The starting antibody Fv covered a largely helical surface of ribosomal protein L29 from Cytophagales, where charged side chains surrounded a small hydrophobic patch. All structures and binding outcomes here were computed, never measured.

Target: MAFETKTKLKIEKRISELKTIQSDYFKTKKSERPSEGLDTAREELNRLKTILANSYRGRENSQEDTDFVNSTFA

Starting design: VH: QVQLVESGGVVVQPGGSLRLSCAASGFALLFYYMHWVRQAPGKGLEWVSLIYSVGSIIHYSDSVKGRFTISRDNSKNSLYLQMNSLRTEDTALYYCAKNRAFSTSRSQSIAWGQGTLVTVSS VL: QSVLTQPPSASGTPGQRVTISCSGSSAKFVSRYINWYQHLPGTAPKLLIYSDGKRPSGVPDRFSGSKSGTSASLAISGLQSEDEADYYCAAYLFNGREVFGGGTKLTVL

This is the structural model for those sequences.
Amino acid sequence: MAFETKTKLKIEKRISELKTIQSDYFKTKKSERPSEGLDTAREELNRLKTILANSYRGRENSQEDTDFVNSTFA
Amino acid sequence: QVQLVESGGVVVQPGGSLRLSCAASGFALLFYYMHWVRQAPGKGLEWVSLIYSVGSIIHYSDSVKGRFTISRDNSKNSLYLQMNSLRTEDTALYYCAKNRAFSTSRSQSIAWGQGTLVTVSS
Amino acid sequence: QSVLTQPPSASGTPGQRVTISCSGSSAKFVSRYINWYQHLPGTAPKLLIYSDGKRPSGVPDRFSGSKSGTSASLAISGLQSEDEADYYCAAYLFNGREVFGGGTKLTVL
Repeated sequence: MAFETKTKLKIEKRISELKTIQSDYFKTKKSERPSEGLDTAREELNRLKTILANSYRGRENSQEDTDFVNSTFA
Repeated sequence: QVQLVESGGVVVQPGGSLRLSCAASGFALLFYYMHWVRQAPGKGLEWVSLIYSVGSIIHYSDSVKGRFTISRDNSKNSLYLQMNSLRTEDTALYYCAKNRAFSTSRSQSIAWGQGTLVTVSS
Repeated sequence: QSVLTQPPSASGTPGQRVTISCSGSSAKFVSRYINWYQHLPGTAPKLLIYSDGKRPSGVPDRFSGSKSGTSASLAISGLQSEDEADYYCAAYLFNGREVFGGGTKLTVL
């Protein structure tokens, strides 16, 4: 399944956002950092990178990942 | 001491414009996607808009799309709602709400402000 | 516009257990998480229950949430006069948007 160009661009923007946030996390005063930590941000970043890599290489993404993309970025 | 304080609500005429502000304290706004939610007199809560941490994703309800613009200034720890082409049905108490950090997979409005009242009447 | 249906009102006496229902009409309701908010007019809304049944820190355990099929419930045991408020269920879309139910006004008799 191929995602539309605008959907891929939104995924790329989200990846860039997640990288910026992870960098800024350690620059932020400890008392003002999210109590959730960075685990969820890292997991979402890795998931999105895999989704894009599959798309660029013509590999199918799982139905679960396709549904995630369509509900979040479409 | 997480706190959200909305401001800018006033009486305006239909067709007018208004900018709401939401000042955050006790946390760094950068890490959170933020919402505006409103409540018209005698009605329930209605989601209005959301914006991701640096504005990578923005969504609007159909009732305000094309008329309202959400924005944020993370260096000022502030969220904004620019409201144009106001209609009488936009009359409501407007809340900003802090959601979970980073992820959309578990949306929840963790903290809310007290609201700012917008009245659109002729 | 609301895809979530709540009764407009509910009532109980102090000490009783009251439930407030929230039903969806979509097959996708099963895959969505349901949050509950308490709203005392003149104050900020408060997150009461998230992810179908989890309580944030500081919310008493007499508040509980559950979900089965296309229906969710908020239960309040040991009802107290300060529980008189409006209660909203919300389903979230995975893009971060929440869709609110119409709200239930709870009266403590």

Numbering is sequential along each chain. Binder residues are labelled VH or VL, and unlabelled residues are the target's. Each mutant was compared with the template, the best design so far.

## Mutant 1

VH Tyr52→Lys, VH Ile57→Thr and VL Phe94→Val replaced residues that rested on Arg14, rested on Phe73 and grazed Ser71 and Thr72, respectively. Together they decreased predicted affinity. No reliable pose emerged, leaving the cause unclear.

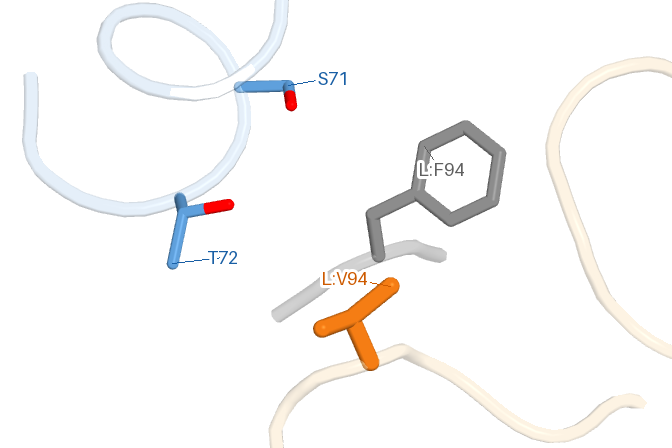
VL Phe94→Val near Ser71 and Thr72, with the old side chain gray, the new orange and target residues blue. Throughout, dashed lines are the polar contacts of just the one model drawn; only those that persist from model to model count as bonds in the text.

## Mutant 2

VH Val54→His and VH Ser56→Glu altered residues hydrogen-bonded to Glu17, the valine through its backbone; VL Phe94→Thr accompanied them. Engineered into the template, they roughly preserved predicted binding. VH His54 kept the backbone bond and reached Thr20 and Ile21, perhaps offsetting the bond lost at VH Glu56. The template stayed.

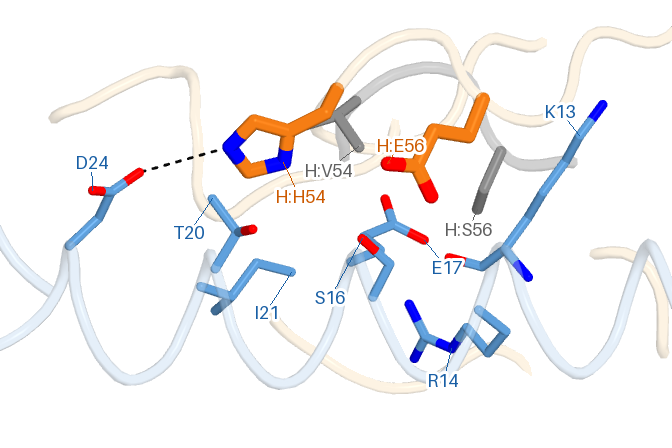
VH Val54→His and VH Ser56→Glu near Lys13, Glu17, Thr20 and Ile21.

## Mutant 3

VH Arg100→Gly removed a CDR-H3 side chain that only brushed Glu36. Predicted verdict: a large gain, making this the template. The glycine had no steady contact, but VH Gly55 gained a backbone hydrogen bond to Glu17, VH Ser56 reached Arg14, and VH Phe31 reached Arg33. Shedding a bulky, little-used side chain may have let neighbouring loops settle.

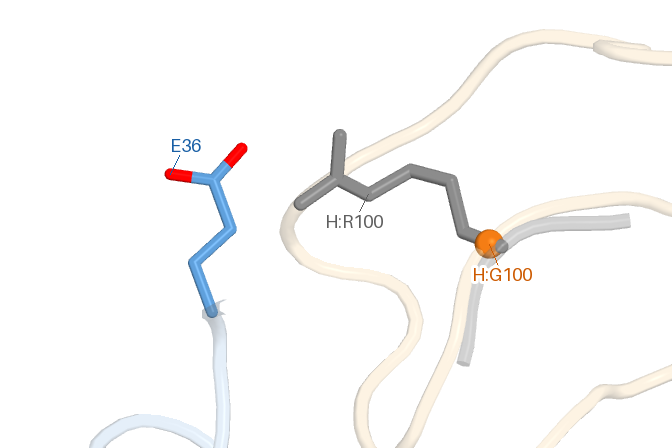
VH Arg100→Gly near Glu36.

## Mutant 4

VL Gly96→Arg changed a CDR-L3 residue without lasting target contact. It decreased predicted affinity. The arginine found no partner either, while VH Phe102 lost its backbone hydrogen bond to Arg14, suggesting an indirect disturbance.

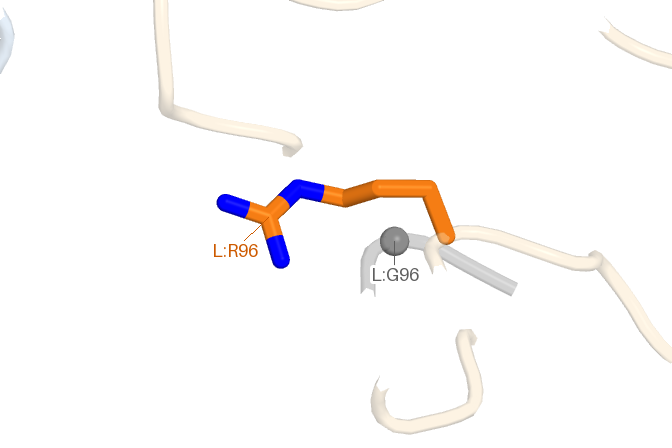
VL Gly96→Arg, with no target residue close enough to draw.

## Mutant 5

VH Phe31→Val, VH Tyr52→Lys and VL Phe94→Leu came together. VH Phe31 had lain against Ile21, Asp24, Tyr25, Thr28, Arg33 and Pro34, and VH Tyr52 against Arg14 and Thr72. Modelled binding loosened greatly, with no dependable pose. Valine may have underfilled the patch, and lysine may have repelled Arg14.

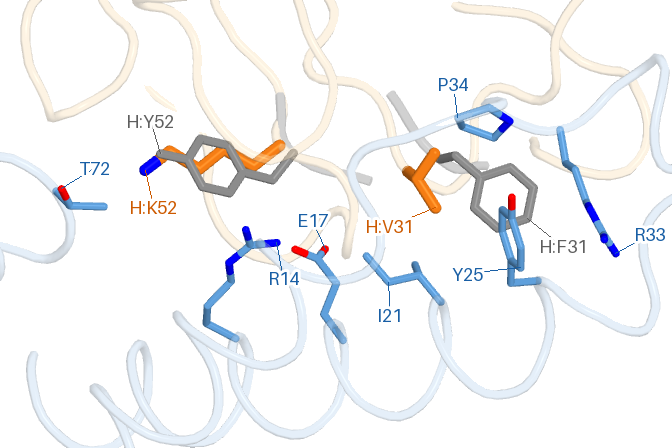
VH Phe31→Val and VH Tyr52→Lys laid onto the template's pose, near Arg14, Ile21, Tyr25 and Pro34.

## Mutant 6

VH Gly26→Thr and VH Phe27→Gly changed CDR-H1 residues skimming Glu32, while VH Ser105→Gly changed one skimming Thr40. Predicted verdict: a large loss. The pose was uncertain, and such faint contacts did not explain the drop; altered loop shape might.

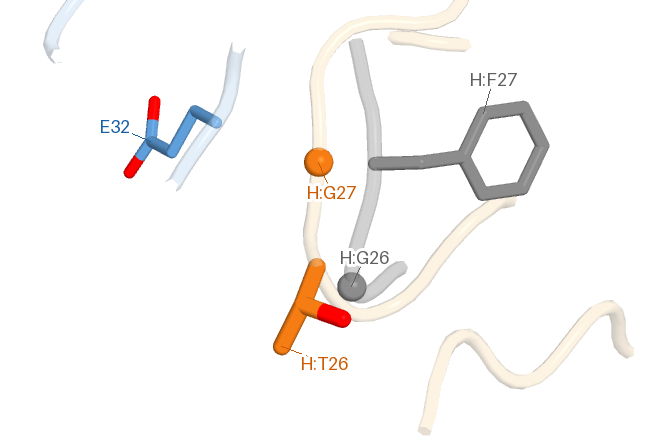
VH Gly26→Thr and VH Phe27→Gly near Glu32.

## Mutant 7

VH Leu30→Phe replaced a contact with Ile21 and Asp24, and VH Ser103→Met a residue touching Thr40 and hydrogen-bonded to Glu44. The pair sharply decreased predicted affinity. Both kept their packing, but methionine could not supply the hydroxyl's bond, a possible contributor.

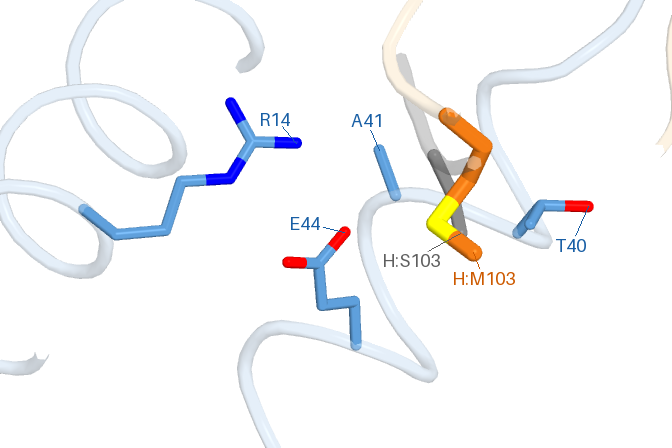
VH Ser103→Met near Thr40 and Glu44.

## Mutant 8

VH Ala28→Leu, VH Leu30→Ile and VH Tyr52→His changed, respectively, a backbone hydrogen-bond partner of Glu32, a contact with Ile21 and Asp24, and the ring against Arg14. In the template, they greatly loosened computed binding. All the new residues merely grazed the target, and backbone bonds to Glu32 and Glu17 disappeared, suggesting poorer seating of both loops.

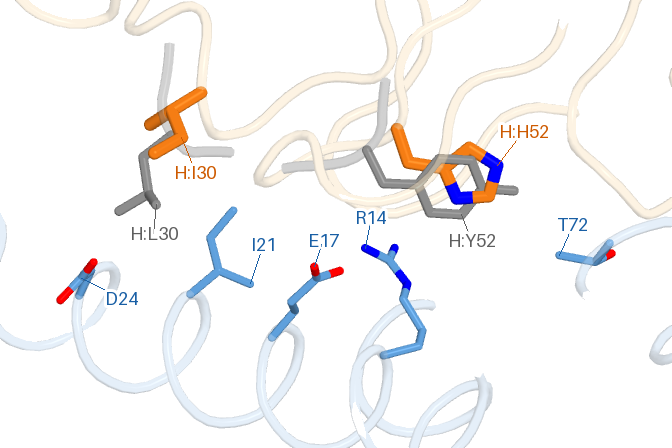
VH Tyr52→His and VH Leu30→Ile near Arg14, Ile21 and Asp24.

## Mutant 9

VH Tyr32→Lys replaced a ring on Pro34, and VH Ile57→Tyr a side chain against Lys10 and Phe73. Predicted verdict: a large loss. Without a trustworthy pose, neither lost proline packing nor crowding by the new tyrosine could be confirmed.

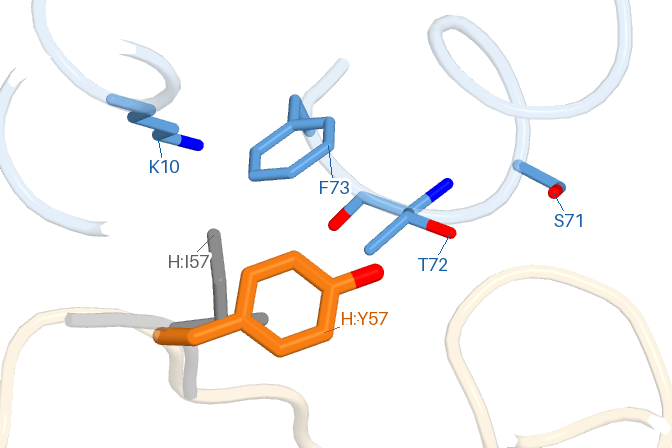
VH Ile57→Tyr laid onto the template's pose, near Lys10 and Phe73.

## Mutant 10

VH Phe31→Ile replaced the ring spanning Ile21, Tyr25 and Pro34, while VH Thr104→Gly removed a faint contact with Glu44. Predicted affinity fell steeply, and no pose was convincing. Like valine, isoleucine may have covered too little of the patch, though neither was tested alone.

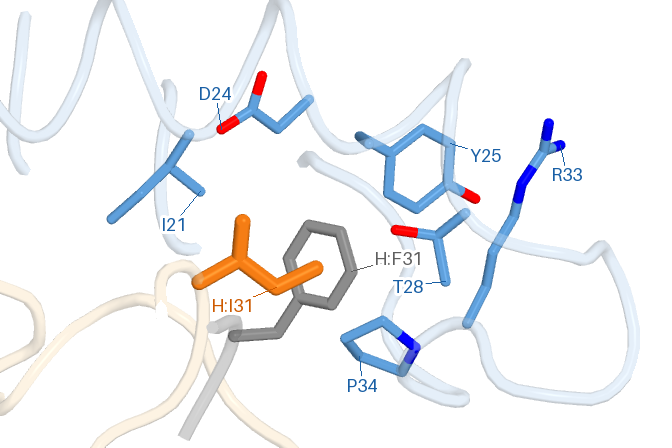
VH Phe31→Ile near Ile21, Tyr25 and Pro34.

## Mutant 11

VH Ser103→Gly removed the side chain touching Thr40 and bonded to Glu44. On its own, it loosened modelled binding. Glycine held no steady contact, and VH Phe102 lost its backbone bond to Arg14. Together with the methionine result, this suggested that the hydroxyl helped anchor CDR-H3.

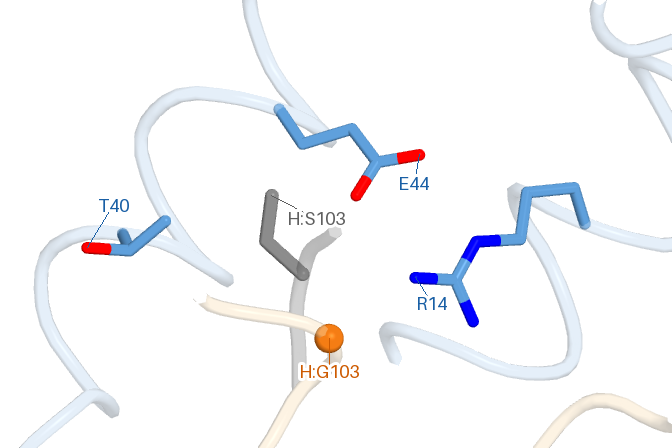
VH Ser103→Gly near Arg14, Thr40 and Glu44.

## Mutant 12

VH Tyr52→Glu replaced the ring against Arg14 and Thr72, and VH Ser105→Arg a residue brushing Thr40. Predicted verdict: a loss. The glutamate formed a salt bridge with Arg14 but sat near Glu17, while the new arginine approached Arg47. Repulsion and lost packing plausibly outweighed the bridge.

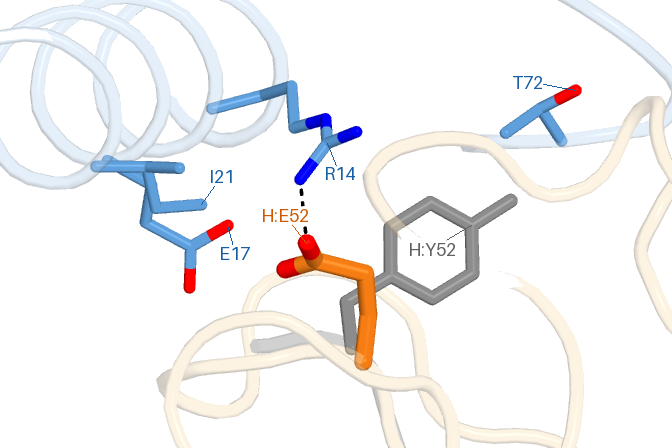
VH Tyr52→Glu near Arg14 and Glu17.

## Mutant 13

VH Ser53→Gln lengthened a CDR-H2 residue resting on Glu17, and VL Phe94→Asn replaced the ring skimming Ser71 and Thr72. The pair increased predicted affinity and became the template. Glutamine hydrogen-bonded to Arg14, made a backbone bond to Glu17 and reached Ile21, while asparagine remained peripheral. A longer, neutral polar side chain seemed suited to these mixed charges, although its effect was not isolated.

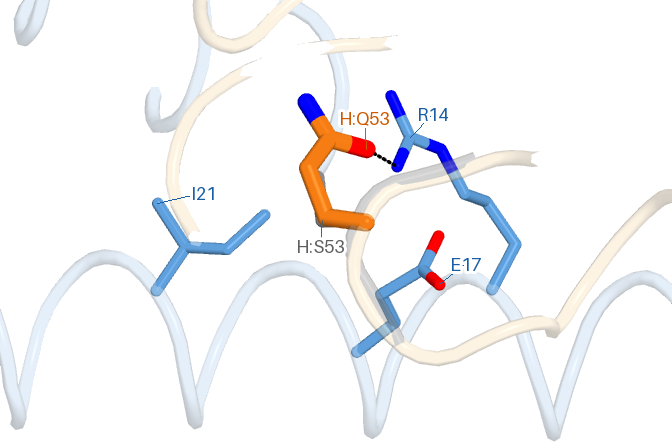
VH Ser53→Gln near Arg14, Glu17 and Ile21.

## Mutant 14

VH Tyr32→Arg, VH Tyr33→Asn and VH Ser103→Gly replaced residues that respectively covered Pro34, bonded to Arg14 and bonded to Glu44. They greatly loosened predicted binding. Arginine only skirted Pro34 and Glu36, and the others had no steady contact. Losing several anchors at once probably explained the fall.

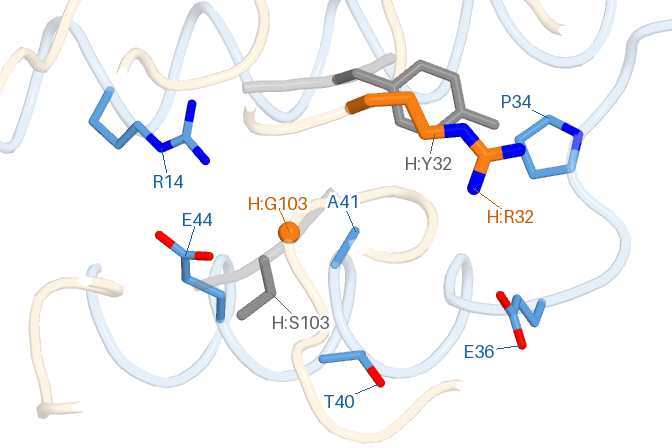
VH Ser103→Gly and VH Tyr32→Arg near Pro34, Glu36, Thr40 and Glu44.

## Mutant 15

VH Ser105→Gly and VL Asn94→Val changed residues lightly touching Thr40 and the surface around Phe68, respectively. Predicted verdict: neutral, so the template stayed. Valine settled against Phe68, while VH Ser103 lost packing on Glu44. Both replaced positions appeared tolerant, which pointed toward the CDR-H1 replacements in mutant 6.

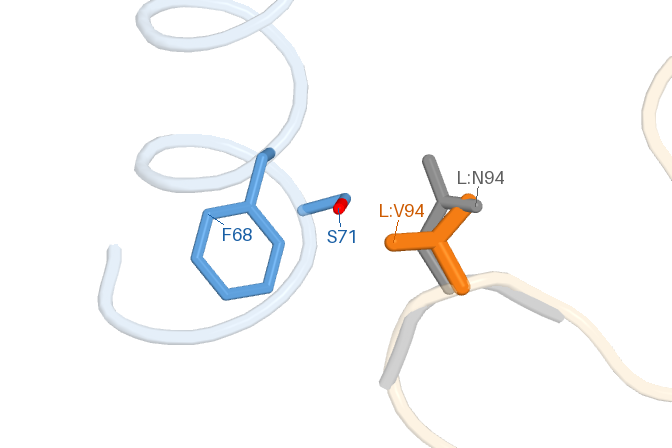
VL Asn94→Val near Phe68 and Ser71.

## Mutant 16

VH Leu30→Trp, VH Ile57→Phe and VL Asn95→Ser replaced a contact with Asp24, contacts with Lys10 and Phe73, and a hydrogen bond to the Ser71 backbone, respectively. They decreased predicted affinity. Phenylalanine spread onto Lys13, Arg14 and Glu17, but tryptophan hardly engaged, and the Ser71 bond and backbone bonds to Glu17 vanished. The added bulk may have displaced CDR-H2.

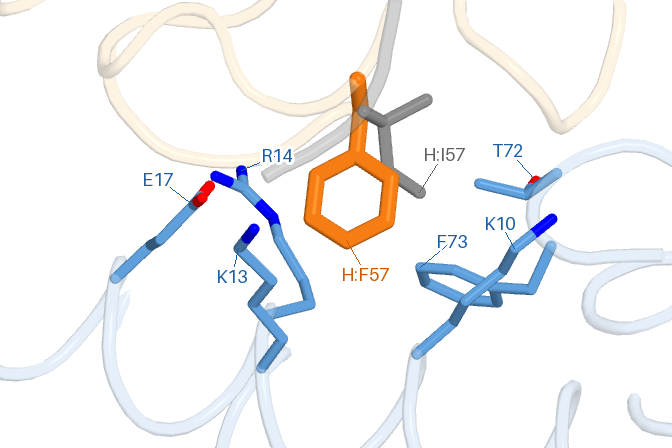
VH Ile57→Phe near Lys10, Lys13, Arg14, Glu17 and Phe73.

## Mutant 17

VH Ala28→Pro and VH Val54→Ala changed residues with backbone hydrogen bonds to Glu32 and Glu17, respectively; VH Ala101→Gly removed a methyl on Pro34. Engineered into the template, they tightened predicted binding and were kept. The pose shifted and both bonds disappeared, but VH Tyr33 bonded to Glu44, and VH Ile57 reached Arg14 and Thr72. The benefit probably came from reseating the whole interface, with no single replacement identifiable as the cause.

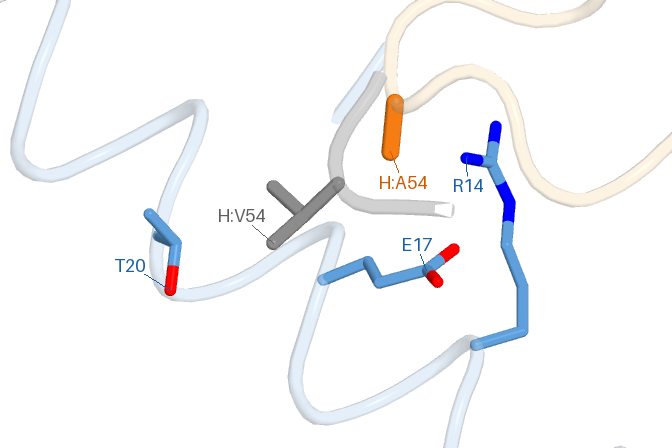
VH Val54→Ala near Arg14, Glu17 and Thr20.

## The resulting design

Mutant 17 was best overall, with a confidently modelled interface and far stronger predicted binding than the start. It carried VH Ala28→Pro, VH Ser53→Gln, VH Val54→Ala, VH Arg100→Gly, VH Ala101→Gly and VL Phe94→Asn.

Final design: VH: QVQLVESGGVVVQPGGSLRLSCAASGFPLLFYYMHWVRQAPGKGLEWVSLIYQAGSIIHYSDSVKGRFTISRDNSKNSLYLQMNSLRTEDTALYYCAKNGGFSTSRSQSIAWGQGTLVTVSS VL: QSVLTQPPSASGTPGQRVTISCSGSSAKFVSRYINWYQHLPGTAPKLLIYSDGKRPSGVPDRFSGSKSGTSASLAISGLQSEDEADYYCAAYLNNGREVFGGGTKLTVL

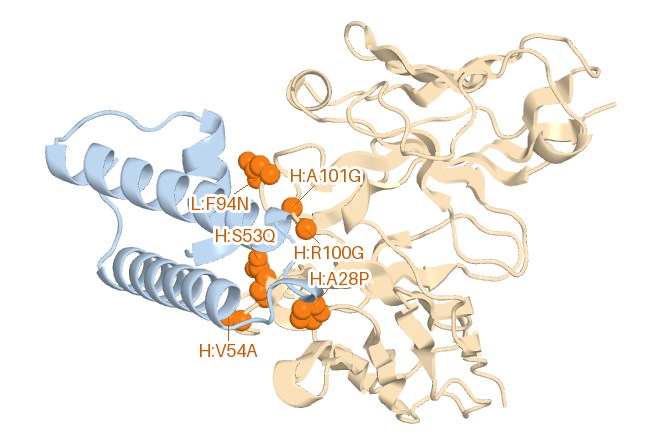
The final complex, with the target pale blue, the binder pale orange and changed side chains as orange spheres.

## What the target favored

The predictions favored an aromatic VH Phe31 over Ile21, Tyr25 and Pro34, with VH Leu30 beside Asp24. Around Arg14 and Glu17, they favored uncharged packing and hydrogen bonding from VH Tyr52, VH Gln53 and VH Ser56, with aliphatic VH Ile57 reaching Phe73.

Glycine was preferred to arginine at VH position 100, and in the final pose its backbone bonded to Thr40. The hydroxyl of VH Ser103 appeared useful earlier, although VH Tyr33 supplied the final bond to Glu44. VL Asn94 and VL Asn95 lay against Phe68 and hydrogen-bonded nearby, while VL Lys28 and VL Arg32 formed salt bridges with Asp67 and Glu64, respectively.

The predictions disfavored arginine at VL position 96 and glycine at VH position 103. Less certainly, since these replacements came in combinations, they argued against replacing the VH aromatics at positions 31, 32 and 52, putting rings at VH positions 30 and 57, or adding charges beside like-charged target residues.